Student: What surface does this two-helix minibinder cover?

Tutor: A mostly helical face of a Streptomyces RiboL-PSP-HEPN domain-containing protein, where aromatic and aliphatic patches lie among charged residues. Every structure and effect on binding here is computed, not measured.

Student: The target is: MVFKSHKQFLESAGRVLSTDGMEPREVFPGHFSHLDKLREYIDYTRPARLETGVSRAVDNFLSYISDILTQAIISRPDLLKSQEQVTMEEVLGHDSIEEFVQWAAERHINQLSFKGLDEIARYVEKRLGLSIHSSSDDWQTLKSAVAARNLIVHRRAVIDDRFLRVIKDADLSKGDRFQVPTRMLADTLDCTMRVVHDFDARIAKKFSVSRLRSEDQEWYLKVHKKKRVSLEKTDSPAR

The starting binder is: SLSIDEYLSEYKKIFLEFLYKPVLEKFDKAFDKIVKRSKKKIKEAREKGEFEKAEKLQKELEEFIEAFEKLRKELESI

This is the structural model for those sequences.
């Protein structure tokens, strides 16, 4: 789904490259093997680019989680109860209760985020009654992506024992530089988008947070949907 | 929520920068080679008097070019 426009192009390229005497419409369904060959081509990219891409995808996801949890606490400030201690000076340094709650929520979520993905997930389950993920495969993908990002950012991608506890692969050795697979970038983007889309809907419903429909969601539906099936959405895709 | 709008904005940038653009750059080079090779085949077919073959190859080349232009246009609309 992420590659809808690429799929159509690859299929046309497959017809030009491999078809001899066949009609284009008859070639289209029978050339998925050509698509696989061209897909191998699109999986190639430079190591530094892959490292940056995975790191930015993880950071974008974690920034979203921090922001949406902050919004949830602002909507229900009693989630802070028995979580933190504050001084009278910190309270009086704000112009309003709303500003104080905002500051306290951000402070709490920043401290939580510093503890890592597992602590965030426990907080969400315990305090909000929600799971971040919907499947164990998505959870493993997230943990692997976060572990890779931490390795890239803090250790110049040099493998350590902490990383090996997350990514159990006999071909990886402590002290070697982790070579980020192109598949990891694609899997991270797909997984984080799926998790964000599902979690945003659930948290908005539970905490009555307003959900804005935007041009960005239409772009998402265009890029990630197999096809647009609603007739009411097909009159003029250029808005 | 504003958080999801900000997420999607950055997601689009990451997707375009680190997945689509590198792939499209490689396809730009391959596209030029495919067009050049296809035009050479068409010319050779015409020189041999294989005019029906040349016309079929010309049509396939035109469809390929249109598919690539459609991809480029969709990317530019983001």
């Amino acid at each position: 789904m992420v590659f809808k426009s690429h799929k159509q192009f690859l299929e046309s390229a497959g017809r030009v490259l491999s078809t001899d005497g066949m009609e284009p419409r008859e070639v289209f369904p029978g050339h998925f093997s050509h698509l696989d060959k061209l897909r191998e081509y699109i999986d190639y990219t430079r190591p530094a680019r892959l490292e940056t891409g995975v790191s930015r995808a993880v950071d974008n996801f974690l920034s979203y989680i921090s922001d949406i949890l902050t919004q949830a606490i602002i909507s229900r400030p009693d989630l802070l109860k028995s979580q933190e201690q504050v001084t009278m000076e910190e309270v009086l340094g704000h112009d309003s209760i709303e500003e104080f709650v905002q500051w306290a929520a951000e402070r709490h979520i920043n401290q939580l985020s510093f503890k890592g993905l597992d602590e965030i997930a426990r907080y969400v389950e315990k305090r909000l009654g929600l799971s971040i993920h919907s499947s164990s495969d998505d959870w493993q993908t997230l943990k692997s992506a976060v572990a890779a990002r931490n390795l890239i950012v803090h250790r110049r991608a040099v493998i350590d024992d902490r990383f090996l506890r997350v990514i159990k692969d006999a071909d990886l050795s402590k002290g070697d530089r982790f070579q980020v697979p192109t598949r990891m970038l694609a899997d991270t983007l797909d997984c984080t988008m799926r998790v964000v889309h599902d979690f945003d809907a659930r948290i908005a419903k539970k905490f009555s947070v307003s959900r804005l429909r935007s041009e960005d969601q239409e772009w998402y539906l265009k890029v990630h949907k197999k096809k647009r099936v609603s007739l009411e959405k097909t009159d003029s895709p250029a808005r | 929520s504003l958080s999801i709008d900000e997420y999607l904005s950055e997601y689009k940038k990451i997707f375009l920068e680190f997945l689509y653009k590198p792939v499209l750059e490689k396809f730009d080079k391959a596209f030029d080679k495919i067009v050049k090779r296809s035009k050479k085949k068409i010319k050779e077919a015409r020189e041999k008097g294989e005019f029906e073959k040349a016309e079929k190859l010309q049509k396939e080349l035109e469809e390929f070019i249109e598919a690539f232009e459609k991809l480029r246009k969709e990317l530019e609309s983001i």

What does K12A/F15M do?

Tutor: Binder Lys12 pairs with target Asp216, and both it and binder Phe15 rest on target Trp219. Predicted affinity decreases sharply. No reliable pose emerges, so lost packing is only a possible cause.

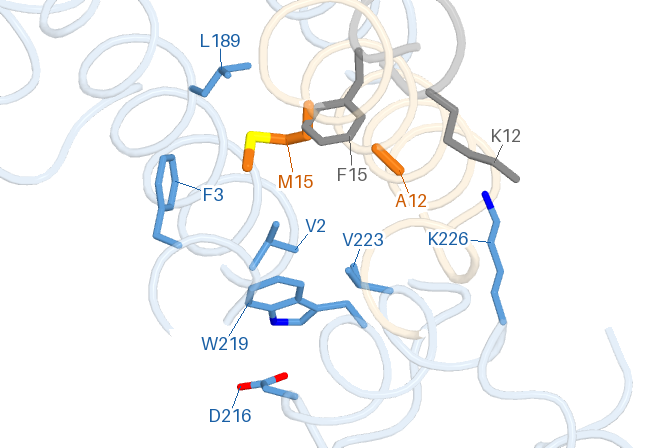
K12A/F15M near target Asp216 and Trp219, with old side chains gray, new ones orange and target residues blue. Dashes in these pictures mark polar contacts in a single prediction; the text goes by what most predictions agree on, which may be fewer bonds.

Student: And E60D/L71Y?

Tutor: Binder Glu60 grazes target Val16, while binder Leu71 meets target Ser5, His6 and Phe9. This variant ranks better and becomes the best design so far. Asp60 forms a salt bridge with target Arg15, and Tyr71 lies against target Phe3, His6 and Phe9. Charge pairing or aromatic packing could be responsible.

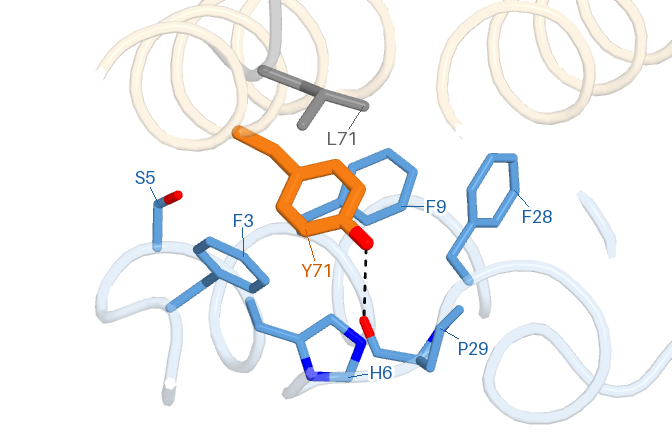
L71Y with target Phe3, His6 and Phe9.

Student: Building on that, what about F31R/F64R?

Tutor: Binder Phe31 brushes target Phe28, and binder Phe64 covers target Phe9, Ser12, Ala13 and Val16. The calculation disfavors the pair. Neither arginine keeps a contact and the binder shifts, suggesting that charge suits this largely nonpolar patch poorly.

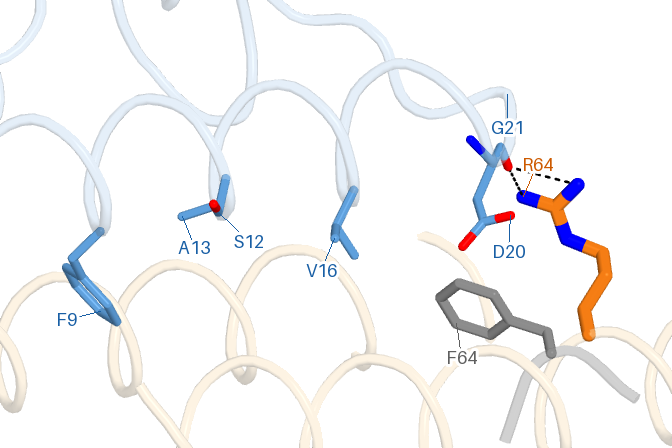
F64R with target Phe9, Ala13 and Val16.

Student: How does Y71D/I78A fare?

Tutor: Binder Tyr71 sits among the target's rings, and the binder's terminal Ile78 touches target Met1 and Val223. Predicted affinity decreases. Asp71 retains only target Phe9, and Ala78 hardly reaches target Trp219. Both smaller side chains probably give up useful packing.

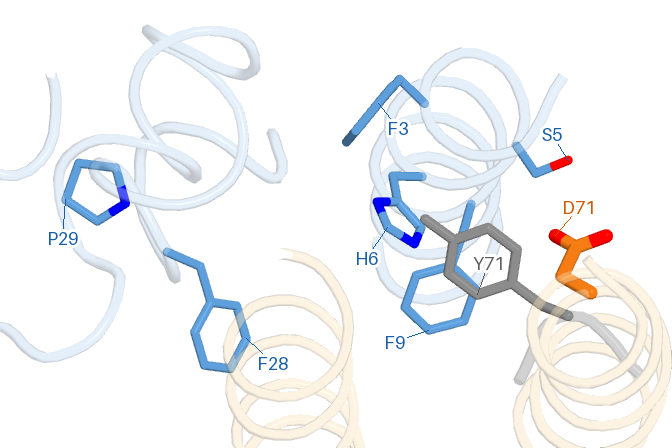
Y71D with target Phe3, His6 and Phe9.

Student: What about R37L/L75N?

Tutor: Binder Arg37 forms a salt bridge with target Asp20, while binder Leu75 contacts target Phe3 and Phe32. The variant ranks far worse. In a shifted pose, Leu37 meets target His31 and Asn75 has no stable partner. Losing the charge pair, the nonpolar contact or both may explain it.

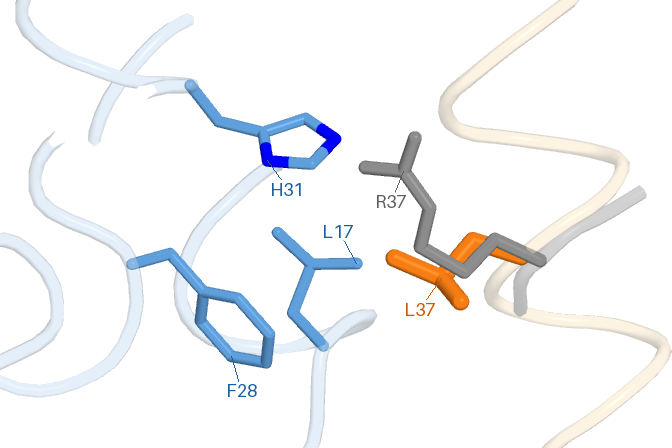
R37L with target Leu17, Phe28 and His31.

Student: And S3Q/Y71L?

Tutor: Binder Ser3 touches target Tyr64 and hydrogen-bonds to target Gln71; binder Tyr71 occupies the aromatic patch. This underperforms in silico. Gln3 lies along target Tyr64, Asp67 and Ile68 without that bond, and Leu71 misses target Phe3. That fits a preference for tyrosine at binder position 71, though neither substitution is isolated.

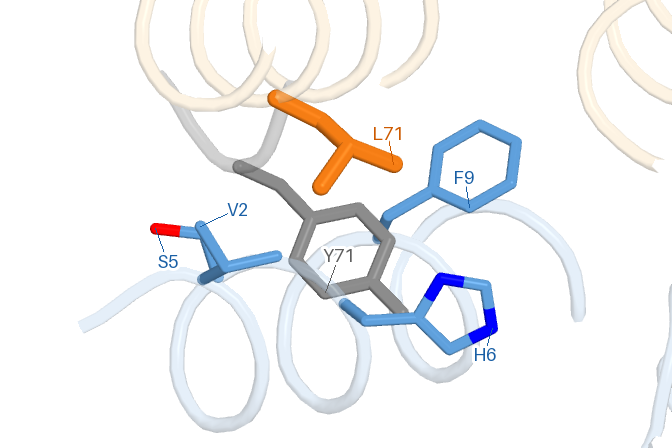
Y71L with target Ser5, His6 and Phe9.

Student: What happens with F31M/R37H?

Tutor: Binder Phe31 only skims target Phe28, whereas binder Arg37 pairs with target Asp20. The variant ranks worse. Met31 makes no lasting contact, and His37 touches the aspartate without a salt bridge, plausibly because histidine is shorter and mostly neutral.

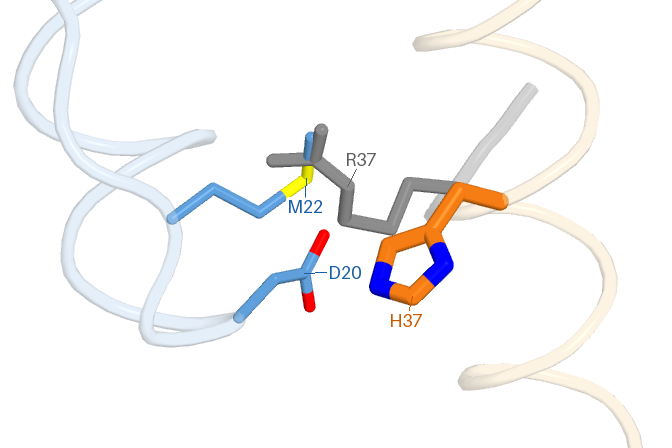
R37H with target Asp20 and Met22.

Student: What does L8K/L16V do?

Tutor: Binder Leu8 lies against target Met193 and Gln217, and binder Leu16 against target Trp219. Predicted affinity decreases. Neither replacement holds a contact, and the binder moves, taking its Ser3 off target Tyr64 and Gln71. The leucines may help seat the first helix.

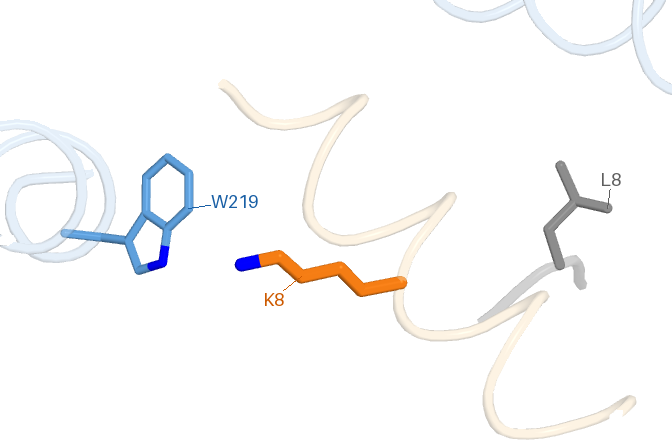
L8K with target Trp219.

Student: And K12I/E74D?

Tutor: Binder Lys12 leans on target Trp219. Binder Glu74 touches target Phe3 and hydrogen-bonds to the target's Lys4 and Ser5 backbone and Ser5 side chain. The calculation disfavors this variant. Ile12 just grazes target Phe3. Asp74 meets target Met1 and Val2 and still bonds to the serine side chain, but may be too short for the backbone bonds.

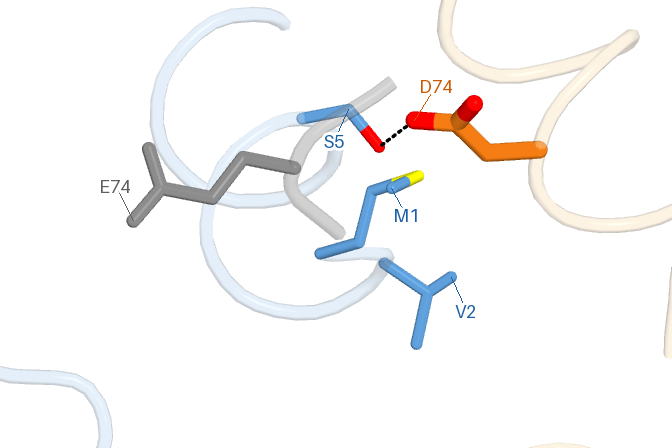
E74D with target Met1, Val2 and Ser5.

Student: How about D60L/Y71S?

Tutor: Binder Asp60 pairs with target Arg15, and binder Tyr71 contacts target Phe3, His6 and Phe9. Predicted affinity decreases greatly. The pose changes, with Leu60 on target Phe9 and Ser12, and Ser71 scarcely reaching target Met1 and Val2. The missing ring and charge could both contribute.

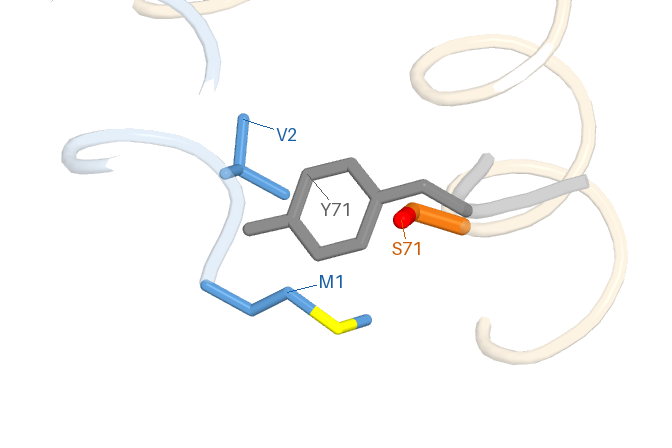
Y71S with target Met1 and Val2.

Student: What of Y11I/I78L?

Tutor: Binder Tyr11 nestles among target Leu189, Met193, Trp219 and Tyr220; binder Ile78 meets target Met1 and Val223. The variant ranks far worse. Its placement is too uncertain to read contacts, though isoleucine may fail to fill the tyrosine's space.

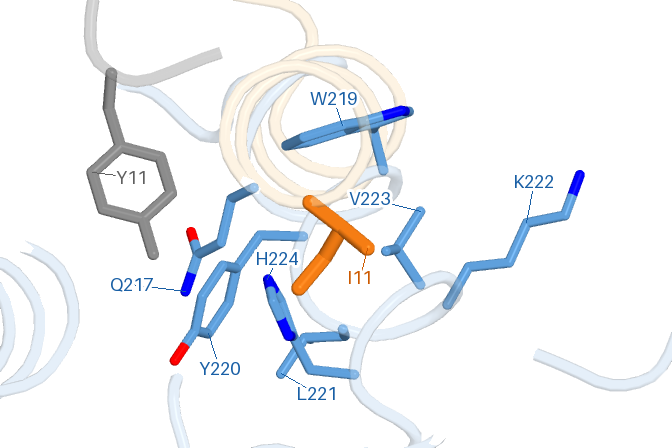
Y11I, overlaid on the earlier pose, with target Trp219 and Tyr220.

Student: And Y7E/E74N?

Tutor: Binder Tyr7 fits against target Asn60, Phe61, Tyr64, Met193 and Val196, with hydrogen bonds including one to target Thr192. Binder Glu74 bonds to target Lys4 and Ser5. The pair underperforms heavily in silico, leaving no dependable pose. Putting a carboxylate in the tyrosine's mostly nonpolar site is one plausible cause.

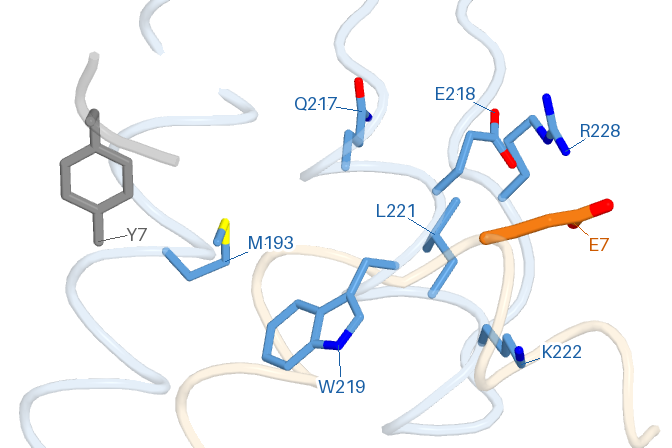
Y7E, overlaid on the earlier pose, with target Met193 and Trp219.

Student: What does E10L/I78V do?

Tutor: Binder Glu10 pairs with target Arg56 and touches target Asn60; binder Ile78 rests on target Met1 and Val223. The calculation strongly disfavors this variant. The binder shifts, Leu10 merely brushes the asparagine, and Val78 has no steady partner. The salt bridge may help position the helix, although the terminal packing could matter too.

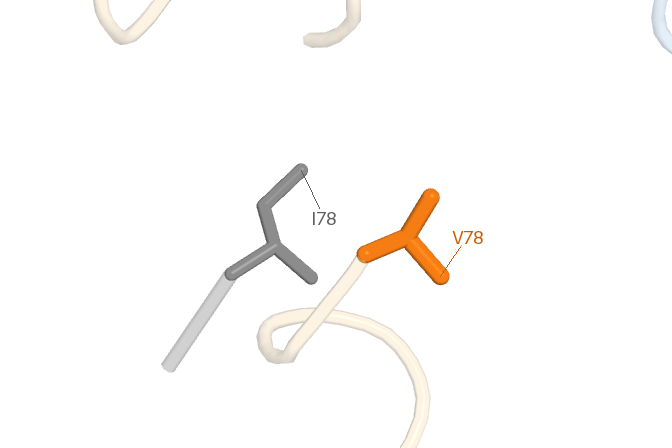
I78V, with no target residue near enough to draw.

Student: How does K41G/E63W fare?

Tutor: Binder Lys41 bonds to target Thr19 and pairs with target Asp20, while binder Glu63 pairs with target Arg15. It ranks worse. Gly41 loses contact and Trp63 settles on target Val16, which apparently cannot replace the salt bridges. Glycine may also loosen the helix.

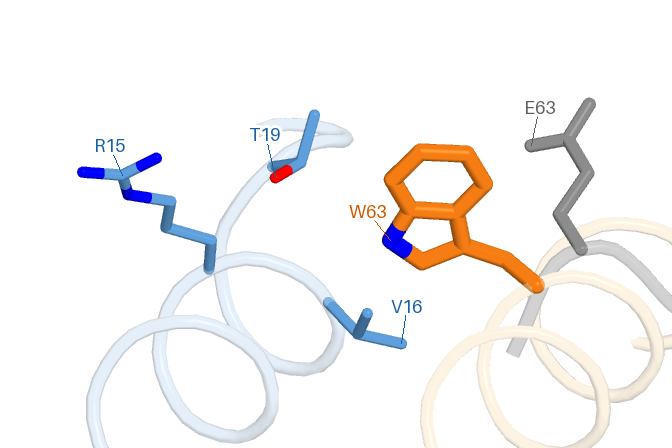
E63W with target Arg15, Val16 and Thr19.

Student: And I4L/I34V?

Tutor: Binder Ile4 touches target Tyr64, Val196 and Asp200; binder Ile34 touches target Leu17 and Phe28. Predicted affinity increases greatly, making this the best design so far. Leu4 keeps only the aspartate, and Val34 keeps both partners. Elsewhere, the backbone of binder Ser1 gains a hydrogen bond to target Asp200, and binder Ala30 meets target Val27. Subtle reseating may help, but the contacts do not explain so large a gain.

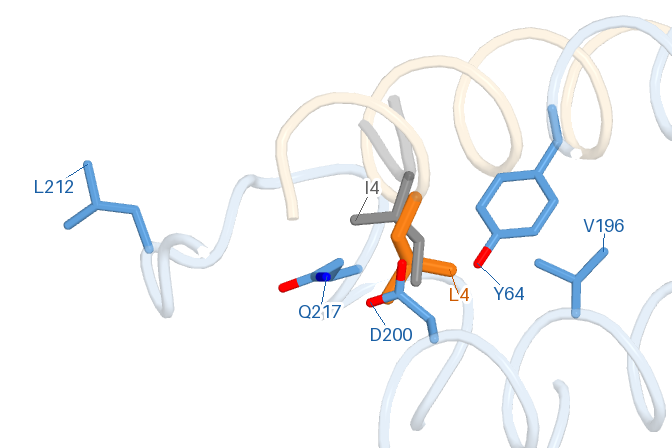
I4L with target Tyr64, Val196 and Asp200.

Student: Which design ranks best overall?

Tutor: The one carrying I4L/I34V/E60D/L71Y, which ranks far better than the start and has a confidently predicted interface.

Its sequence is: SLSLDEYLSEYKKIFLEFLYKPVLEKFDKAFDKVVKRSKKKIKEAREKGEFEKAEKLQKDLEEFIEAFEKYRKELESI

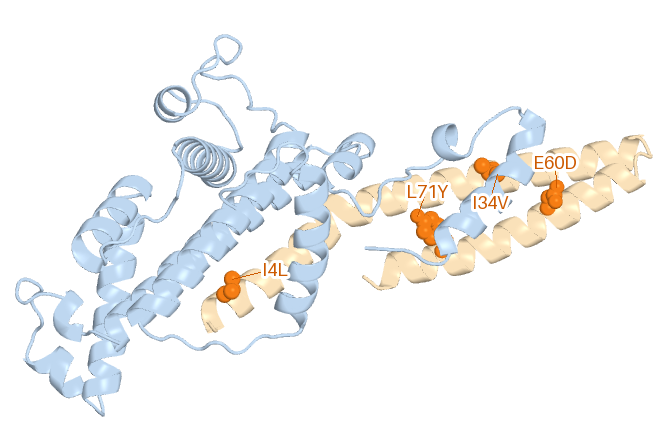
The final complex, with the target pale blue, the binder pale orange and the I4L/I34V/E60D/L71Y side chains as orange spheres.

Student: What does this target want from a binder?

Tutor: Substitutions come in pairs here, so individual roles remain inferences. On the binder's first helix, the predictions favor aromatic Tyr7, Tyr11 and Phe15, with Leu8 and Leu16, over the surface around target Met193 and Trp219. They also favor binder Leu4 and Val34 together. On the second helix, they favor binder Phe64, Tyr71 and Leu75 against the patch around target Phe3 and Phe9, with binder Ile78 just beyond.

Among polar contacts, they favor keeping binder Glu10 opposite target Arg56, binder Arg37 and Lys41 opposite target Asp20, binder Glu63 opposite target Arg15, and binder Glu74 within reach of the target's backbone. Binder Asp60 is less certain, since its salt bridge is absent from the final model. The predictions disfavor shrinking the interface rings, putting charges on nonpolar patches and removing these polar partners.